The target is a peptidase S26 domain-containing protein from a monocot plant (Liliopsida), or possibly one domain of it. The site combines several strands with neighbouring loops, a short helical stretch and the chain's tail. The binder is an antibody Fv. All structures and outcomes here are model predictions, so experiments might show something different.

Target sequence: MAWTNFGFWARSVPHRIRNIPWQSISSEAVGRCFLVAKFACFIHVTNNYVFGVALVHGPSMLPTLNLSGDVLLVDRVSTHLGNVSIGDVVLIQSPEDPKKIVTKRVTGLEGDSVTFLVNPVHGERSMPRTLVVPKDHVWVTGDNPLLSRDSRHFGSVPYALIKGKAFCRVWPPEGFGLLNKGG

Starting design: VH: QVQLVESGGGVVQPGRSLRLSCAASGFTISDGSMHWVRQAPGKGLEWVAIIYVAIGRTYYADSVKGRFTISRDNSKNTLHLQMNSLRAEDTAIYYCARSFILVTYYGSSRVLDVWGQGTTVTVSS VL: QSVLTQPPSVSEAPRQRVTISCSGSSSVSARLAINWYQQFPGKAPKLLIYYNNYRSSGVSDRFSGSKSGTSASLAISGLQSEDEAYYYCAAFLVSTQSFVFGGGTKLTVL

Modelled complex:
Amino acid sequence: MAWTNFGFWARSVPHRIRNIPWQSISSEAVGRCFLVAKFACFIHVTNNYVFGVALVHGPSMLPTLNLSGDVLLVDRVSTHLGNVSIGDVVLIQSPEDPKKIVTKRVTGLEGDSVTFLVNPVHGERSMPRTLVVPKDHVWVTGDNPLLSRDSRHFGSVPYALIKGKAFCRVWPPEGFGLLNKGG
Amino acid sequence: QVQLVESGGGVVQPGRSLRLSCAASGFTISDGSMHWVRQAPGKGLEWVAIIYVAIGRTYYADSVKGRFTISRDNSKNTLHLQMNSLRAEDTAIYYCARSFILVTYYGSSRVLDVWGQGTTVTVSS
Amino acid sequence: QSVLTQPPSVSEAPRQRVTISCSGSSSVSARLAINWYQQFPGKAPKLLIYYNNYRSSGVSDRFSGSKSGTSASLAISGLQSEDEAYYYCAAFLVSTQSFVFGGGTKLTVL
């Protein structure tokens, strides 16, 4: 009586495990891995050449951008094609510190004549300077003039230093929407 | 020293075309942004178009979009306005103007600092 | 529908002070920098004031500009008969890359 129950268990368990369609599961797993790889490649290409996100900090773009915590959508196609307009908010590699990416607004294009104060002291004591924005350069300023180091300090910025155009805030939810063009 | 002189105005019938020219002297137009501004008889000033001369980028007033084309010839230091499909309401004195960017402690703005004397365009049937 | 609104005319006696207003029609106009132009009959406009209160080269100190909120003003002190002209306020709109002009104010010296 007891000796027959052992044989049933041993044959039943291995037989059920051995009938798993490993060929079908393996083919499905390969297909899913390929799909994940295609998606990862799509995301990588999109982020480097089309769109990205940026977390921004600093007082130079107040009140347009908060001091911290803003997440922006960044258009890389427009900057790659050299299609940057006055009023655009751009991410630039700082001319003063190449390791920093800063956020500024484009206020002058190639060829524009720009008149600015050399010493930011109010009244008649300051002598205005005028220069023309060189080929393949832009003039950038922060929206908070009191706390911005921008083209008034380091001059025009080469197009090559523009890493993307920020056009939309996606975080925080209270500030969701397109960035203004300034004014 | 710095001067803008418009030419090419005249009397034309509705639906016809006219090309205005603006000769600049005392400065190079590629070192600025150039505009057309018009003034109908007895009326105020109306901005028409801008060209960012160095890059060739253009913008137009809604009233002329699709009919007028602003362009430049850097070799002759001249600005042009091609006016197609002219209407009676396009009758005006057309001024050529230059702008510069002022950057102050409080912000920036574009300013029209140099004006020509204008050329008259009359569209009448 | 004008973004910038001016009175059609103002008048004042010689040697007095006159003020010409320029009012914006929207909240965007509070941030606009206002330029002022003088135009004599048959002549091109001439830049008087740029960026609210900066005088252009060669402009008399009798001319001054100011702006508060959406309203800007051009003041002319010591009024002279040769100040009789049309006066326009103007601003550049970054969103449309265009200039807007007020309707103009005819100054009459009595």
């Amino acid at each position: 009586m007891a000796w027959t129950n052992f044989g049933f268990w041993a044959r039943s368990v291995p037989h059920r495990i051995r009938n798993i369609p490993w060929q079908s599961i393996s083919s499905e797993a390969v297909g899913r891995c390929f799909l994940v790889a295609k998606f990862a490649c799509f995301i990588h290409v999109t982020n480097n050449y089309v769109f990205g996100v940026a977390l921004v900090h600093g007082p130079s773009m107040l009140p347009t951008l908060n001091l911290s915590g803003d997440v922006l959508l960044v258009d890389r196609v427009s900057t790659h094609l050299g299609n940057v307009s006055i009023g655009d908010v751009v991410l630039i590699q700082s001319p003063e510190d190449p390791k920093k990416i800063v956020t500024k607004r484009v206020t002058g294009l190639e060829g524009d004549s720009v008149t600015f104060l050399v010493n930011p002291v109010h009244g008649e004591r300051s002598m205005p300077r005028t220069l023309v924005v060189p080929k393949d350069h832009v003039w950038v300023t922060g929206d908070n003039p009191l706390l911005s180091r921008d083209s008034r300090h380091f001059g025009s910025v080469p197009y090559a230093l523009i890493k993307g155009k920020a056009f939309c805030r996606v975080w925080p939810p209270e500030g969701f929407g397109l960035l203004n063009k300034g004014g | 020293q710095v001067q803008l002189v418009e030419s090419g105005g005249g009397v034309v019938q509705p639906g016809r075309s006219l090309r205005l020219s603006c000769a600049a002297s005392g400065f190079t137009i590629s070192d600025g942004s150039m505009h057309w501004v018009r003034q109908a008889p007895g009326k105020g000033l109306e901005w028409v178009a801008i060209i960012y001369v160095a890059i060739g980028r253009t913008y137009y007033a809604d009233s002329v979009k699709g009919r007028f084309t602003i362009s430049r010839d850097n070799s002759k230091n001249t600005l042009h306005l091609q006016m197609n499909s002219l209407r009676a309401e396009d009758t005006a004195i057309y001024y050529c103007a230059r702008s510069f960017i002022l950057v102050t402690y409080y912000g920036s703005s574009r300013v029209l600092d140099v004006w020509g004397q204008g050329t008259t365009v009359t569209v009448s049937s | 529908q004008s973004v910038l609104t001016q009175p059609p005319s103002v008048s004042e006696a010689p040697r007095q002070r006159v003020t010409i207003s320029c009012s914006g029609s929207s909240s965007v106009s509070a941030r606009l920098a206002i330029n002022w132009y003088q135009q004599f009959p048959g002549k091109a406009p001439k830049l008087l004031i740029y960026y609210n209160n900066y005088r252009s080269s060669g402009v008399s100190d009798r001319f001054s500009g100011s702006k508060s909120g959406t309203s800007a003003s051009l003041a002319i002190s010591g009024l002279q008969s040769e100040d009789e002209a049309y006066y326009y306020c103007a601003a550049f709109l970054v969103s449309t890359q265009s200039f807007v002009f007020g309707g103009g104010t005819k100054l009459t010296v009595l």

H: and L: mark the binder's heavy and light chains, each numbered sequentially. Unprefixed residues belong to the target.

## Variant 1: two hydroxyls

Problem: Does changing H:tyrosine 52 and H:tyrosine 105 to phenylalanine damage binding?

Solution: It doesn't; predicted binding is stable. In CDR-H2, H:Phe52 still rests on Ile86 and Leu109. In CDR-H3, H:Phe105 trades Pro120 and Leu146 for Leu117. Neither hydroxyl seems essential here, and the start remains the working design.

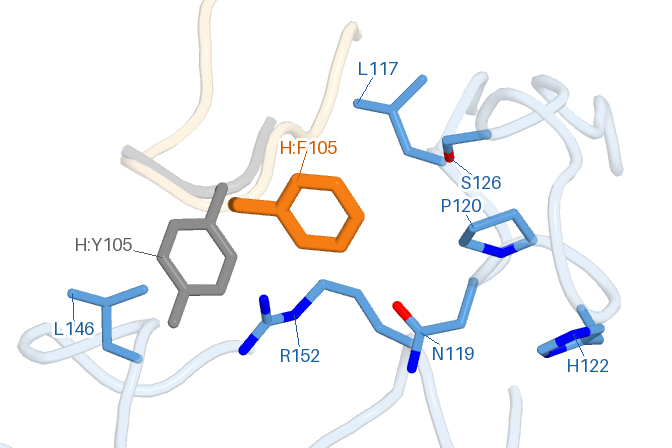
H:tyrosine 105 to phenylalanine near Leu117, Pro120 and Leu146, with old side chain gray, new orange and target blue. Dashes in these pictures mark polar contacts in a single prediction; a bond that most other predictions lack is treated as absent in the text.

## Variant 2: H:57 and H:104

Problem: What do H:arginine 57 to histidine and H:threonine 104 to valine do to affinity?

Solution: They reduce predicted affinity sharply. CDR-H2's H:Arg57 hydrogen-bonds to Ser85 and the Val84 backbone, while the shorter histidine only grazes that loop. CDR-H3's H:Val104 gains contacts with Leu117 and Arg152, so lost reach is the likelier cause.

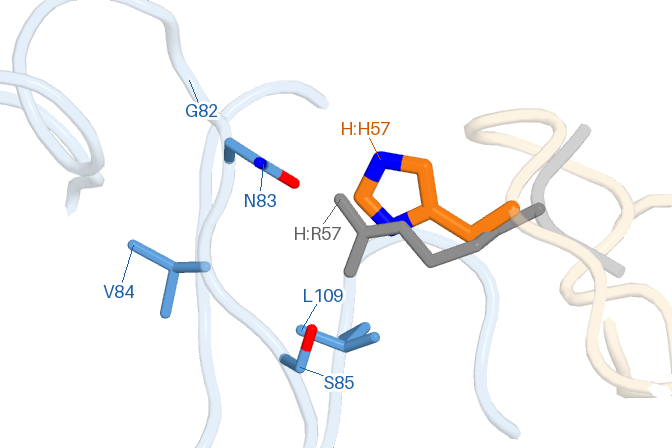
H:arginine 57 to histidine beside Asn83, Val84 and Ser85.

## Variant 3: bulk in CDR-H3

Problem: Do H:leucine 102 to methionine and H:tyrosine 106 to tryptophan reduce affinity?

Solution: No, predicted affinity stays about the same. Flexible H:Met102 keeps leucine's Thr115 contact and adds Leu117, while either ring at H:106 merely brushes Pro145. The working design stands.

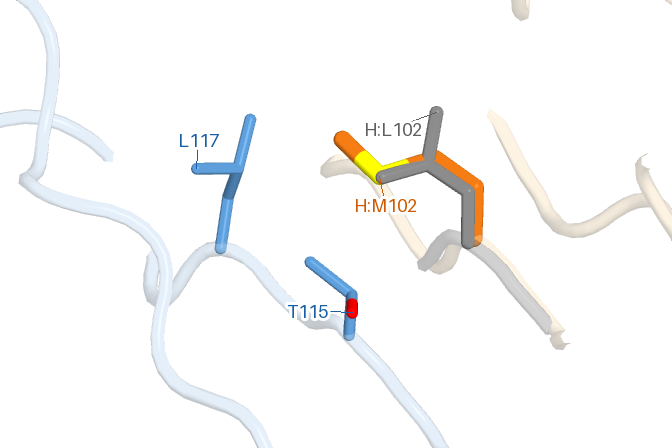
H:leucine 102 to methionine beside Thr115 and Leu117.

## Variant 4: polar contacts

Problem: Is a variant with H:serine 33 to arginine, H:threonine 104 to tyrosine, H:arginine 110 to tyrosine and L:glutamine 97 to valine worse than the working design?

Solution: Yes, it is predicted to be far worse, and cannot be placed reliably. The replacements remove both Asp112 partners, CDR-H1's H:Ser33 and CDR-H3's H:Arg110, plus the hydrogen bond from CDR-L3's L:Gln97 to the Ile86 backbone. No single one can be blamed.

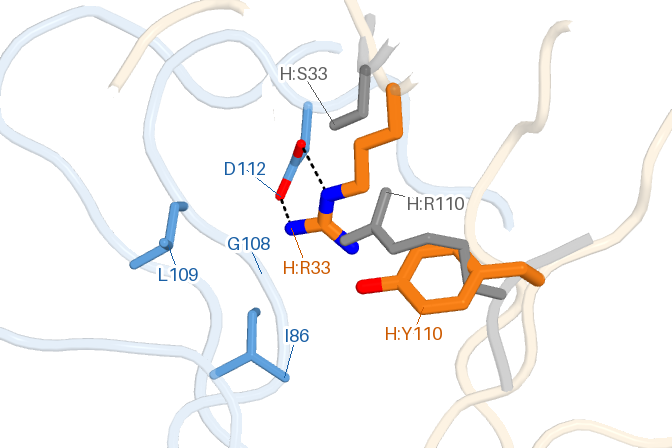
H:serine 33 to arginine and H:arginine 110 to tyrosine near Ile86 and Asp112.

## Variant 5: H:31 and H:101

Problem: Would you keep or drop H:aspartate 31 to arginine with H:isoleucine 101 to lysine?

Solution: Drop it; predicted binding suffers badly, with no dependable pose. CDR-H1's H:Asp31 lies against Val132. H:Ile101 packs on Asp112 and Val114 while its backbone pairs with Ser113 and Thr115. Lysine may suit that snug strand position poorly.

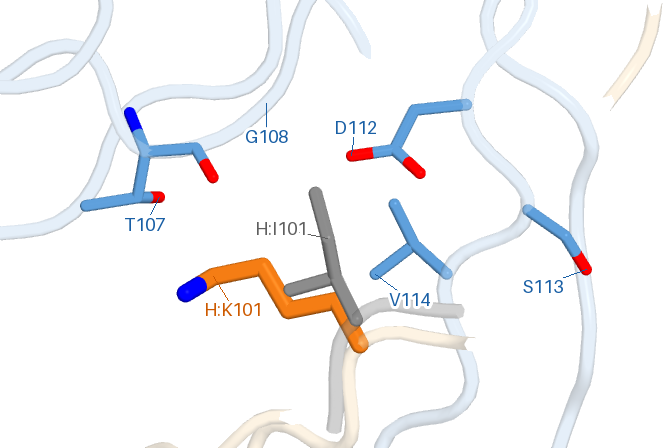
H:isoleucine 101 to lysine beside Asp112, Ser113 and Val114.

## Variant 6: H:103 and H:108

Problem: Do H:valine 103 to aspartate and H:serine 108 to valine, both in CDR-H3, damage binding?

Solution: They don't; predicted binding improves, and this becomes the working design. Valine at H:103 packed on Phe116 and Arg152. Aspartate forms a salt bridge with Arg152, hydrogen-bonds to Trp139 and Thr141, and extends the backbone pairing from Thr115 to Leu117. These partners plausibly offset nearby Asp150's like charge. H:Val108 also settles onto Thr107 and Thr141, where serine made little contact, so either replacement may contribute.

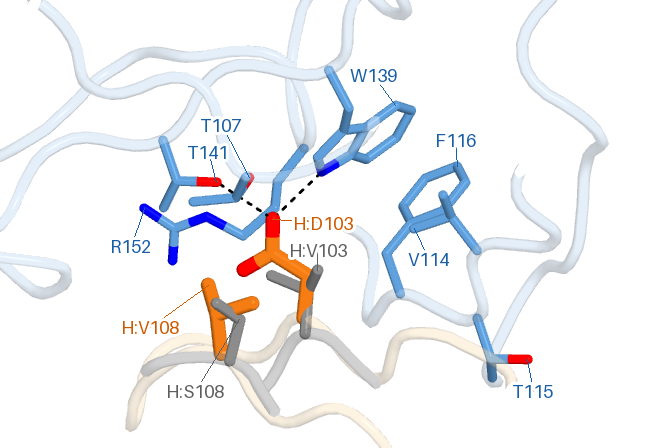
H:valine 103 to aspartate and H:serine 108 to valine among Thr107, Trp139, Thr141 and Arg152.

## Variant 7: three heavy-chain loops

Problem: What do H:serine 30 to leucine, H:arginine 57 to asparagine, and H:tyrosines 105 and 106 to lysine do to affinity?

Solution: They greatly reduce predicted affinity. H:Asn57 loses the Val84 backbone bond, and H:Lys105 gives up tyrosine's hold on Asn119 and Pro120. Rings generally stack well on proline, and lysines may be unwelcome near Arg152. H:30 and H:106 remain peripheral.

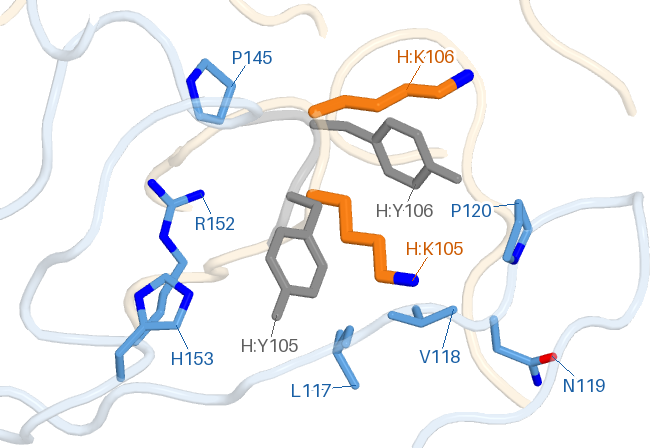
H:tyrosines 105 and 106 to lysine near Asn119, Pro120, Pro145 and Arg152.

## Variant 8: smaller side chains

Problem: Do H:aspartate 31 to alanine and H:leucine 102 to glycine reduce affinity?

Solution: Yes, predicted affinity falls steeply. Packing on Val132 and Thr115, respectively, dwindles to a graze, and small gains elsewhere don't compensate. Glycine may also loosen the strand that CDR-H3 presents.

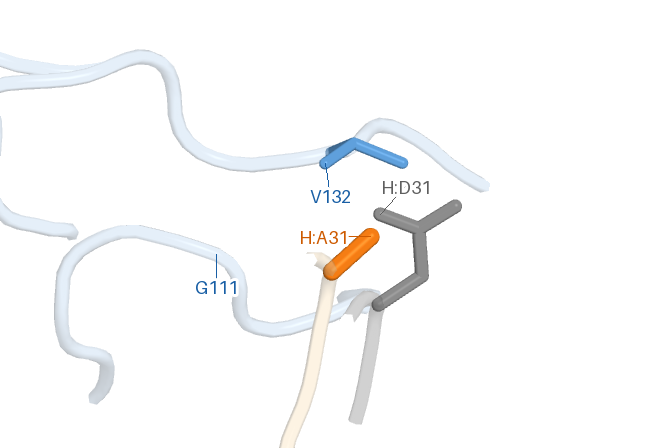
H:aspartate 31 to alanine near Gly111 and Val132.

## Variant 9: across both chains

Problem: Is a variant with H:alanine 54 to serine, H:phenylalanine 100 to tryptophan, H:arginine 110 to tyrosine and L:valine 94 to arginine worse than the working design?

Solution: No, it is predicted to be better, and it carries forward. CDR-H2's H:Ser54 adds a hydrogen bond to Glu110. H:Trp100 reaches Thr130 and hydrogen-bonds to Thr115. H:Tyr110 trades the Asp112 salt bridge for packing on Ile86 and Thr107 and a bond to the Thr107 backbone. CDR-L3's L:Arg94 keeps Ile86 and Lys181 and adds Gly87, Gly182 and Gly183, despite nearby Arg105. The credit can't be divided, but H:Tyr110, also in variant 4, is evidently acceptable here.

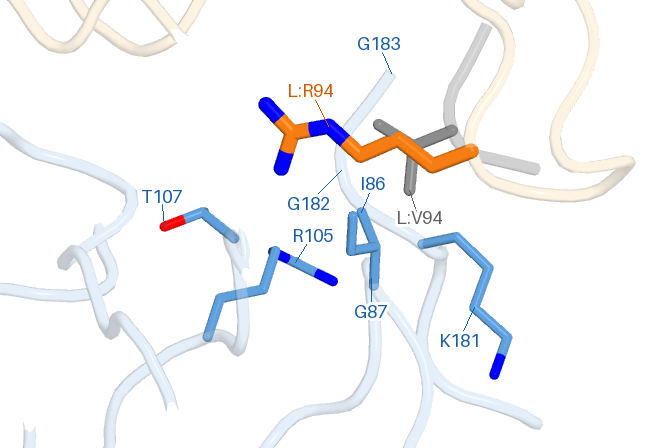
L:valine 94 to arginine among Ile86, Arg105, Lys181 and Gly183.

## Variant 10: H:104 and L:94

Problem: Would you keep or drop H:threonine 104 to glutamate with L:arginine 94 to methionine?

Solution: Drop it; predicted binding suffers. H:Glu104 loses the packing on Leu117 and forms no salt bridge with Arg152. L:Met94 removes the like charge near Arg105 but lets go of Lys181 and Gly183, which may matter more.

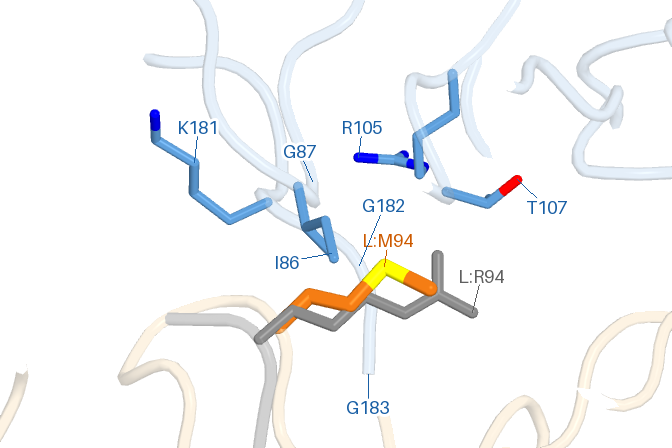
L:arginine 94 to methionine near Arg105, Lys181 and Gly183.

## Variant 11: H:30 and H:102

Problem: Do H:serine 30 to threonine and H:leucine 102 to phenylalanine damage binding?

Solution: They don't; predicted binding improves, giving a new working design. The direct contacts hardly explain it: CDR-H1's H:Thr30 still skims Gly111, and H:Phe102 still covers Thr115. Elsewhere, H:Tyr105 gains a backbone bond to Arg152 and the light chain packs more on the tail, though some Leu117 and Thr141 contacts disappear.

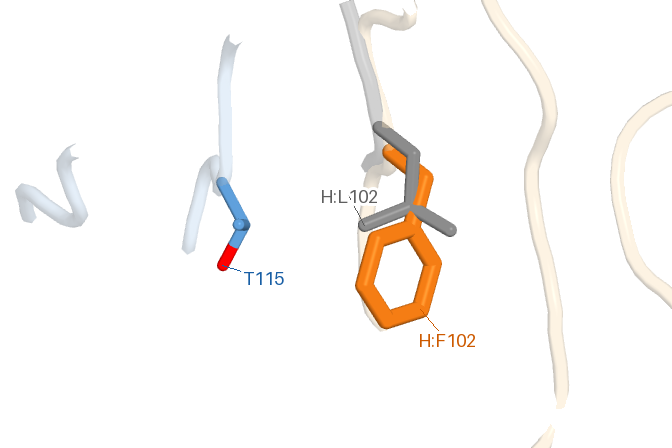
H:leucine 102 to phenylalanine beside Thr115.

## Variant 12: H:103 and H:108 revisited

Problem: What do H:aspartate 103 to tyrosine and H:valine 108 to threonine do to affinity?

Solution: They reduce predicted affinity severely, leaving the pose uncertain. Tyrosine cannot make the Arg152 salt bridge and may crowd the space by Trp139. Threonine adds a hydroxyl where valine packed on Thr107.

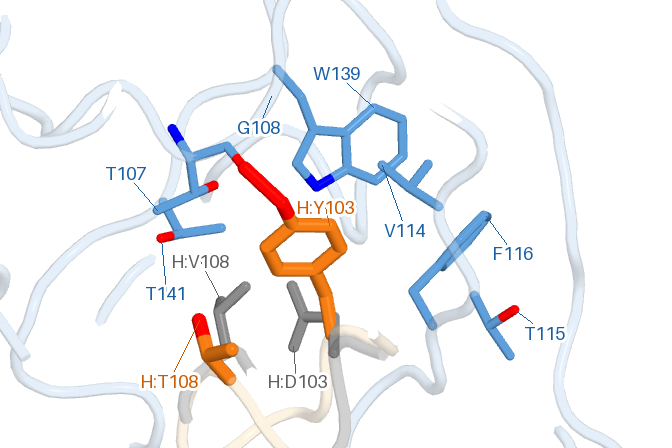
H:aspartate 103 to tyrosine and H:valine 108 to threonine near Thr107, Phe116 and Trp139.

## Variant 13: CDR-H1, H3 and L3

Problem: Do H:aspartate 31 to tryptophan, H:glycine 32 to glutamate, H:tyrosine 105 to arginine and L:phenylalanine 92 to tryptophan reduce affinity?

Solution: Yes, predicted affinity plunges, and no reliable pose emerges. H:Asp31 and H:Gly32 made backbone bonds to Ser113 and Gly111, where bulk may not fit. Arginine at H:105 would put positive charge where the ring lay against Arg152. L:Phe92 was marginal.

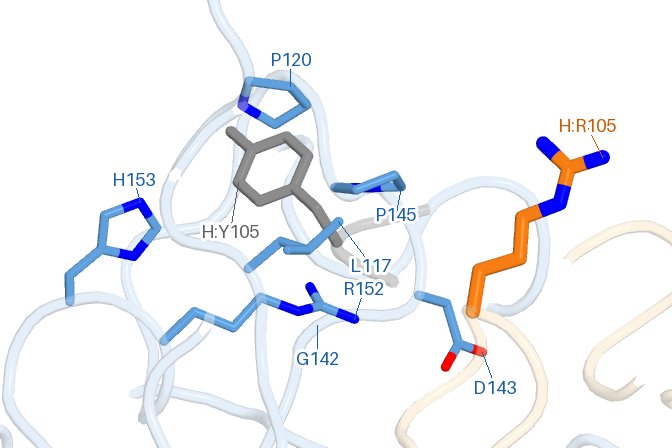
H:tyrosine 105 to arginine, laid onto the earlier design's pose, near Pro120, Pro145 and Arg152.

## Variant 14: a methyl and a hydroxyl

Problem: Is a variant with H:glycine 32 to alanine and H:tyrosine 106 to phenylalanine worse than the working design?

Solution: Yes, the prediction is much worse. H:Ala32 keeps the Gly111 backbone bond, but H:Phe106 leaves Pro120, where tyrosine had come to rest, and light-chain contacts with the tail thin out. These shifts only partly explain so large a drop.

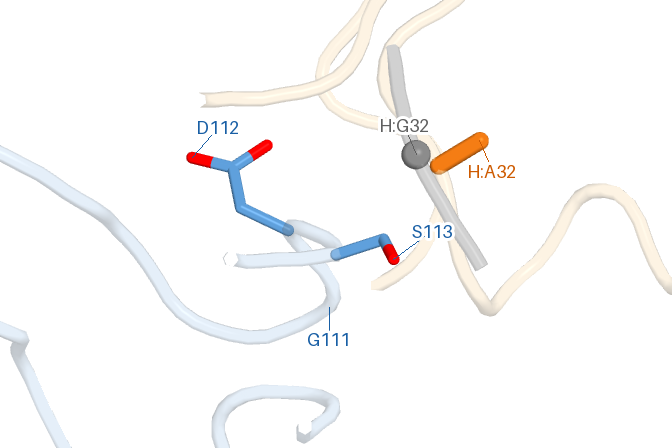
H:glycine 32 to alanine beside Gly111, Asp112 and Ser113.

## Variant 15: H:107 and L:31

Problem: Would you keep or drop H:glycine 107 to threonine with L:arginine 31 to lysine?

Solution: Drop it; predicted binding suffers greatly, without a trustworthy pose. H:Gly107 hardly meets the target, but may allow a CDR-H3 bend that threonine resists. In CDR-L1, lysine lacks the flat end group of L:Arg31, which packed on Asn180 and Gly182.

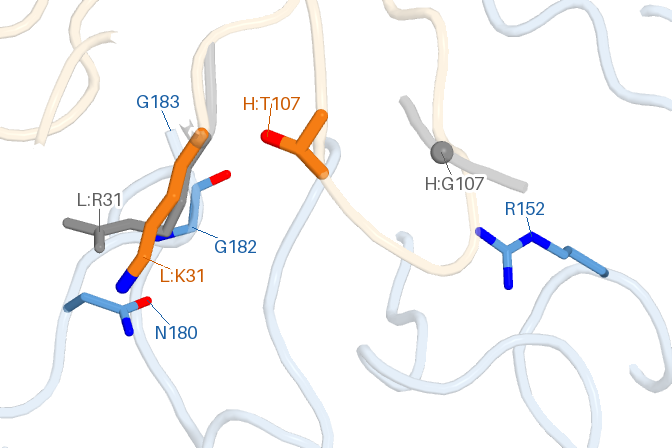
L:arginine 31 to lysine and H:glycine 107 to threonine, laid onto the earlier design's pose, near Arg152, Asn180 and Gly182.

## Variant 16: two aspartates

Problem: Do H:aspartate 31 to histidine and H:aspartate 103 to glutamate damage binding?

Solution: They do; predicted binding suffers heavily, and the placement is unresolved. Glutamate keeps the charge but may be too long to fit Trp139 and Arg152. However, every variant altering H:Asp31 has also fared badly, so the cause is ambiguous.

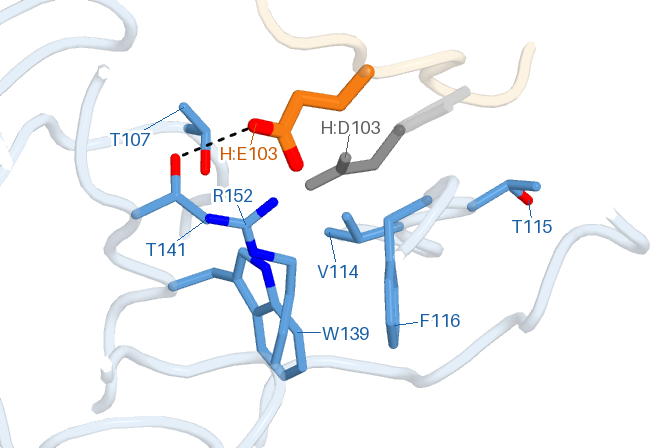
H:aspartate 103 to glutamate among Trp139, Thr141 and Arg152.

## Variant 17: starting residues

Problem: What do H:serine 54 to alanine, H:aspartate 103 to valine, H:valine 108 to serine and L:arginine 94 to valine do to affinity?

Solution: These four reversions reduce predicted affinity sharply. The Glu110 hydrogen bond, the Arg152 salt bridge, the Trp139 bond and much of the tail contact vanish. H:Ser108 bonds to the Thr107 backbone, apparently too little in return.

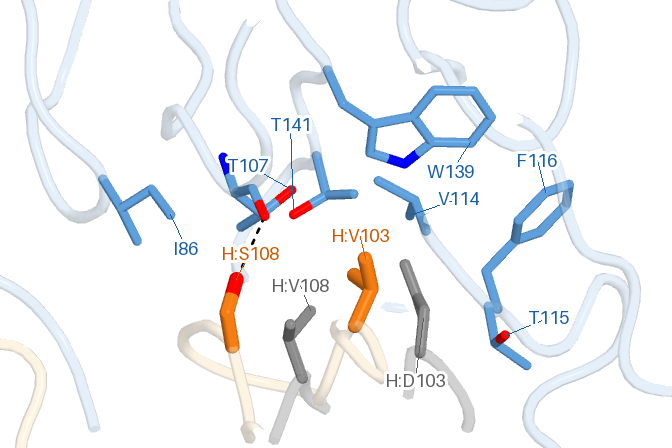
H:aspartate 103 to valine and H:valine 108 to serine near Thr107, Val114 and Trp139.

## What the target wants

Variant 11, which carries the replacements from variants 6 and 9, is the best design overall. It is predicted to bind far better than the start, with a confidently modelled interface.

Final design: VH: QVQLVESGGGVVQPGRSLRLSCAASGFTITDGSMHWVRQAPGKGLEWVAIIYVSIGRTYYADSVKGRFTISRDNSKNTLHLQMNSLRAEDTAIYYCARSWIFDTYYGVSYVLDVWGQGTTVTVSS VL: QSVLTQPPSVSEAPRQRVTISCSGSSSVSARLAINWYQQFPGKAPKLLIYYNNYRSSGVSDRFSGSKSGTSASLAISGLQSEDEAYYYCAAFLRSTQSFVFGGGTKLTVL

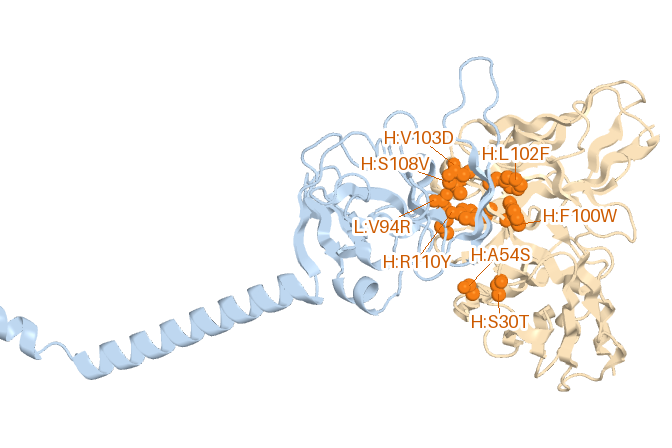
The final complex, target pale blue and binder pale orange, with side chains that differ from the start as orange spheres.

The predictions favor a CDR-H3 whose backbone pairs with the strand from Ser113 to Leu117. Along it, they favor aromatics at H:100 and H:102, isoleucine at H:101, and a short acid at H:103 facing Arg152 and Trp139. Tyrosines at H:105 and H:106 cover Pro120, while H:Val108 and H:Tyr110 cover Thr107.

Around that core, they favor H:Ser54 bonding to Glu110, a ring at H:52 on Ile86 and Leu109, and long arginines at H:57, L:31 and L:94 reaching the Val84 loop and the tail.

They disfavor replacing H:Asp31, enlarging H:Gly32 or H:Gly107, shortening H:Arg57, stripping H:102, and placing positive charge at H:101 or H:105. Because the replacements always came in groups, each single-position preference remains an inference.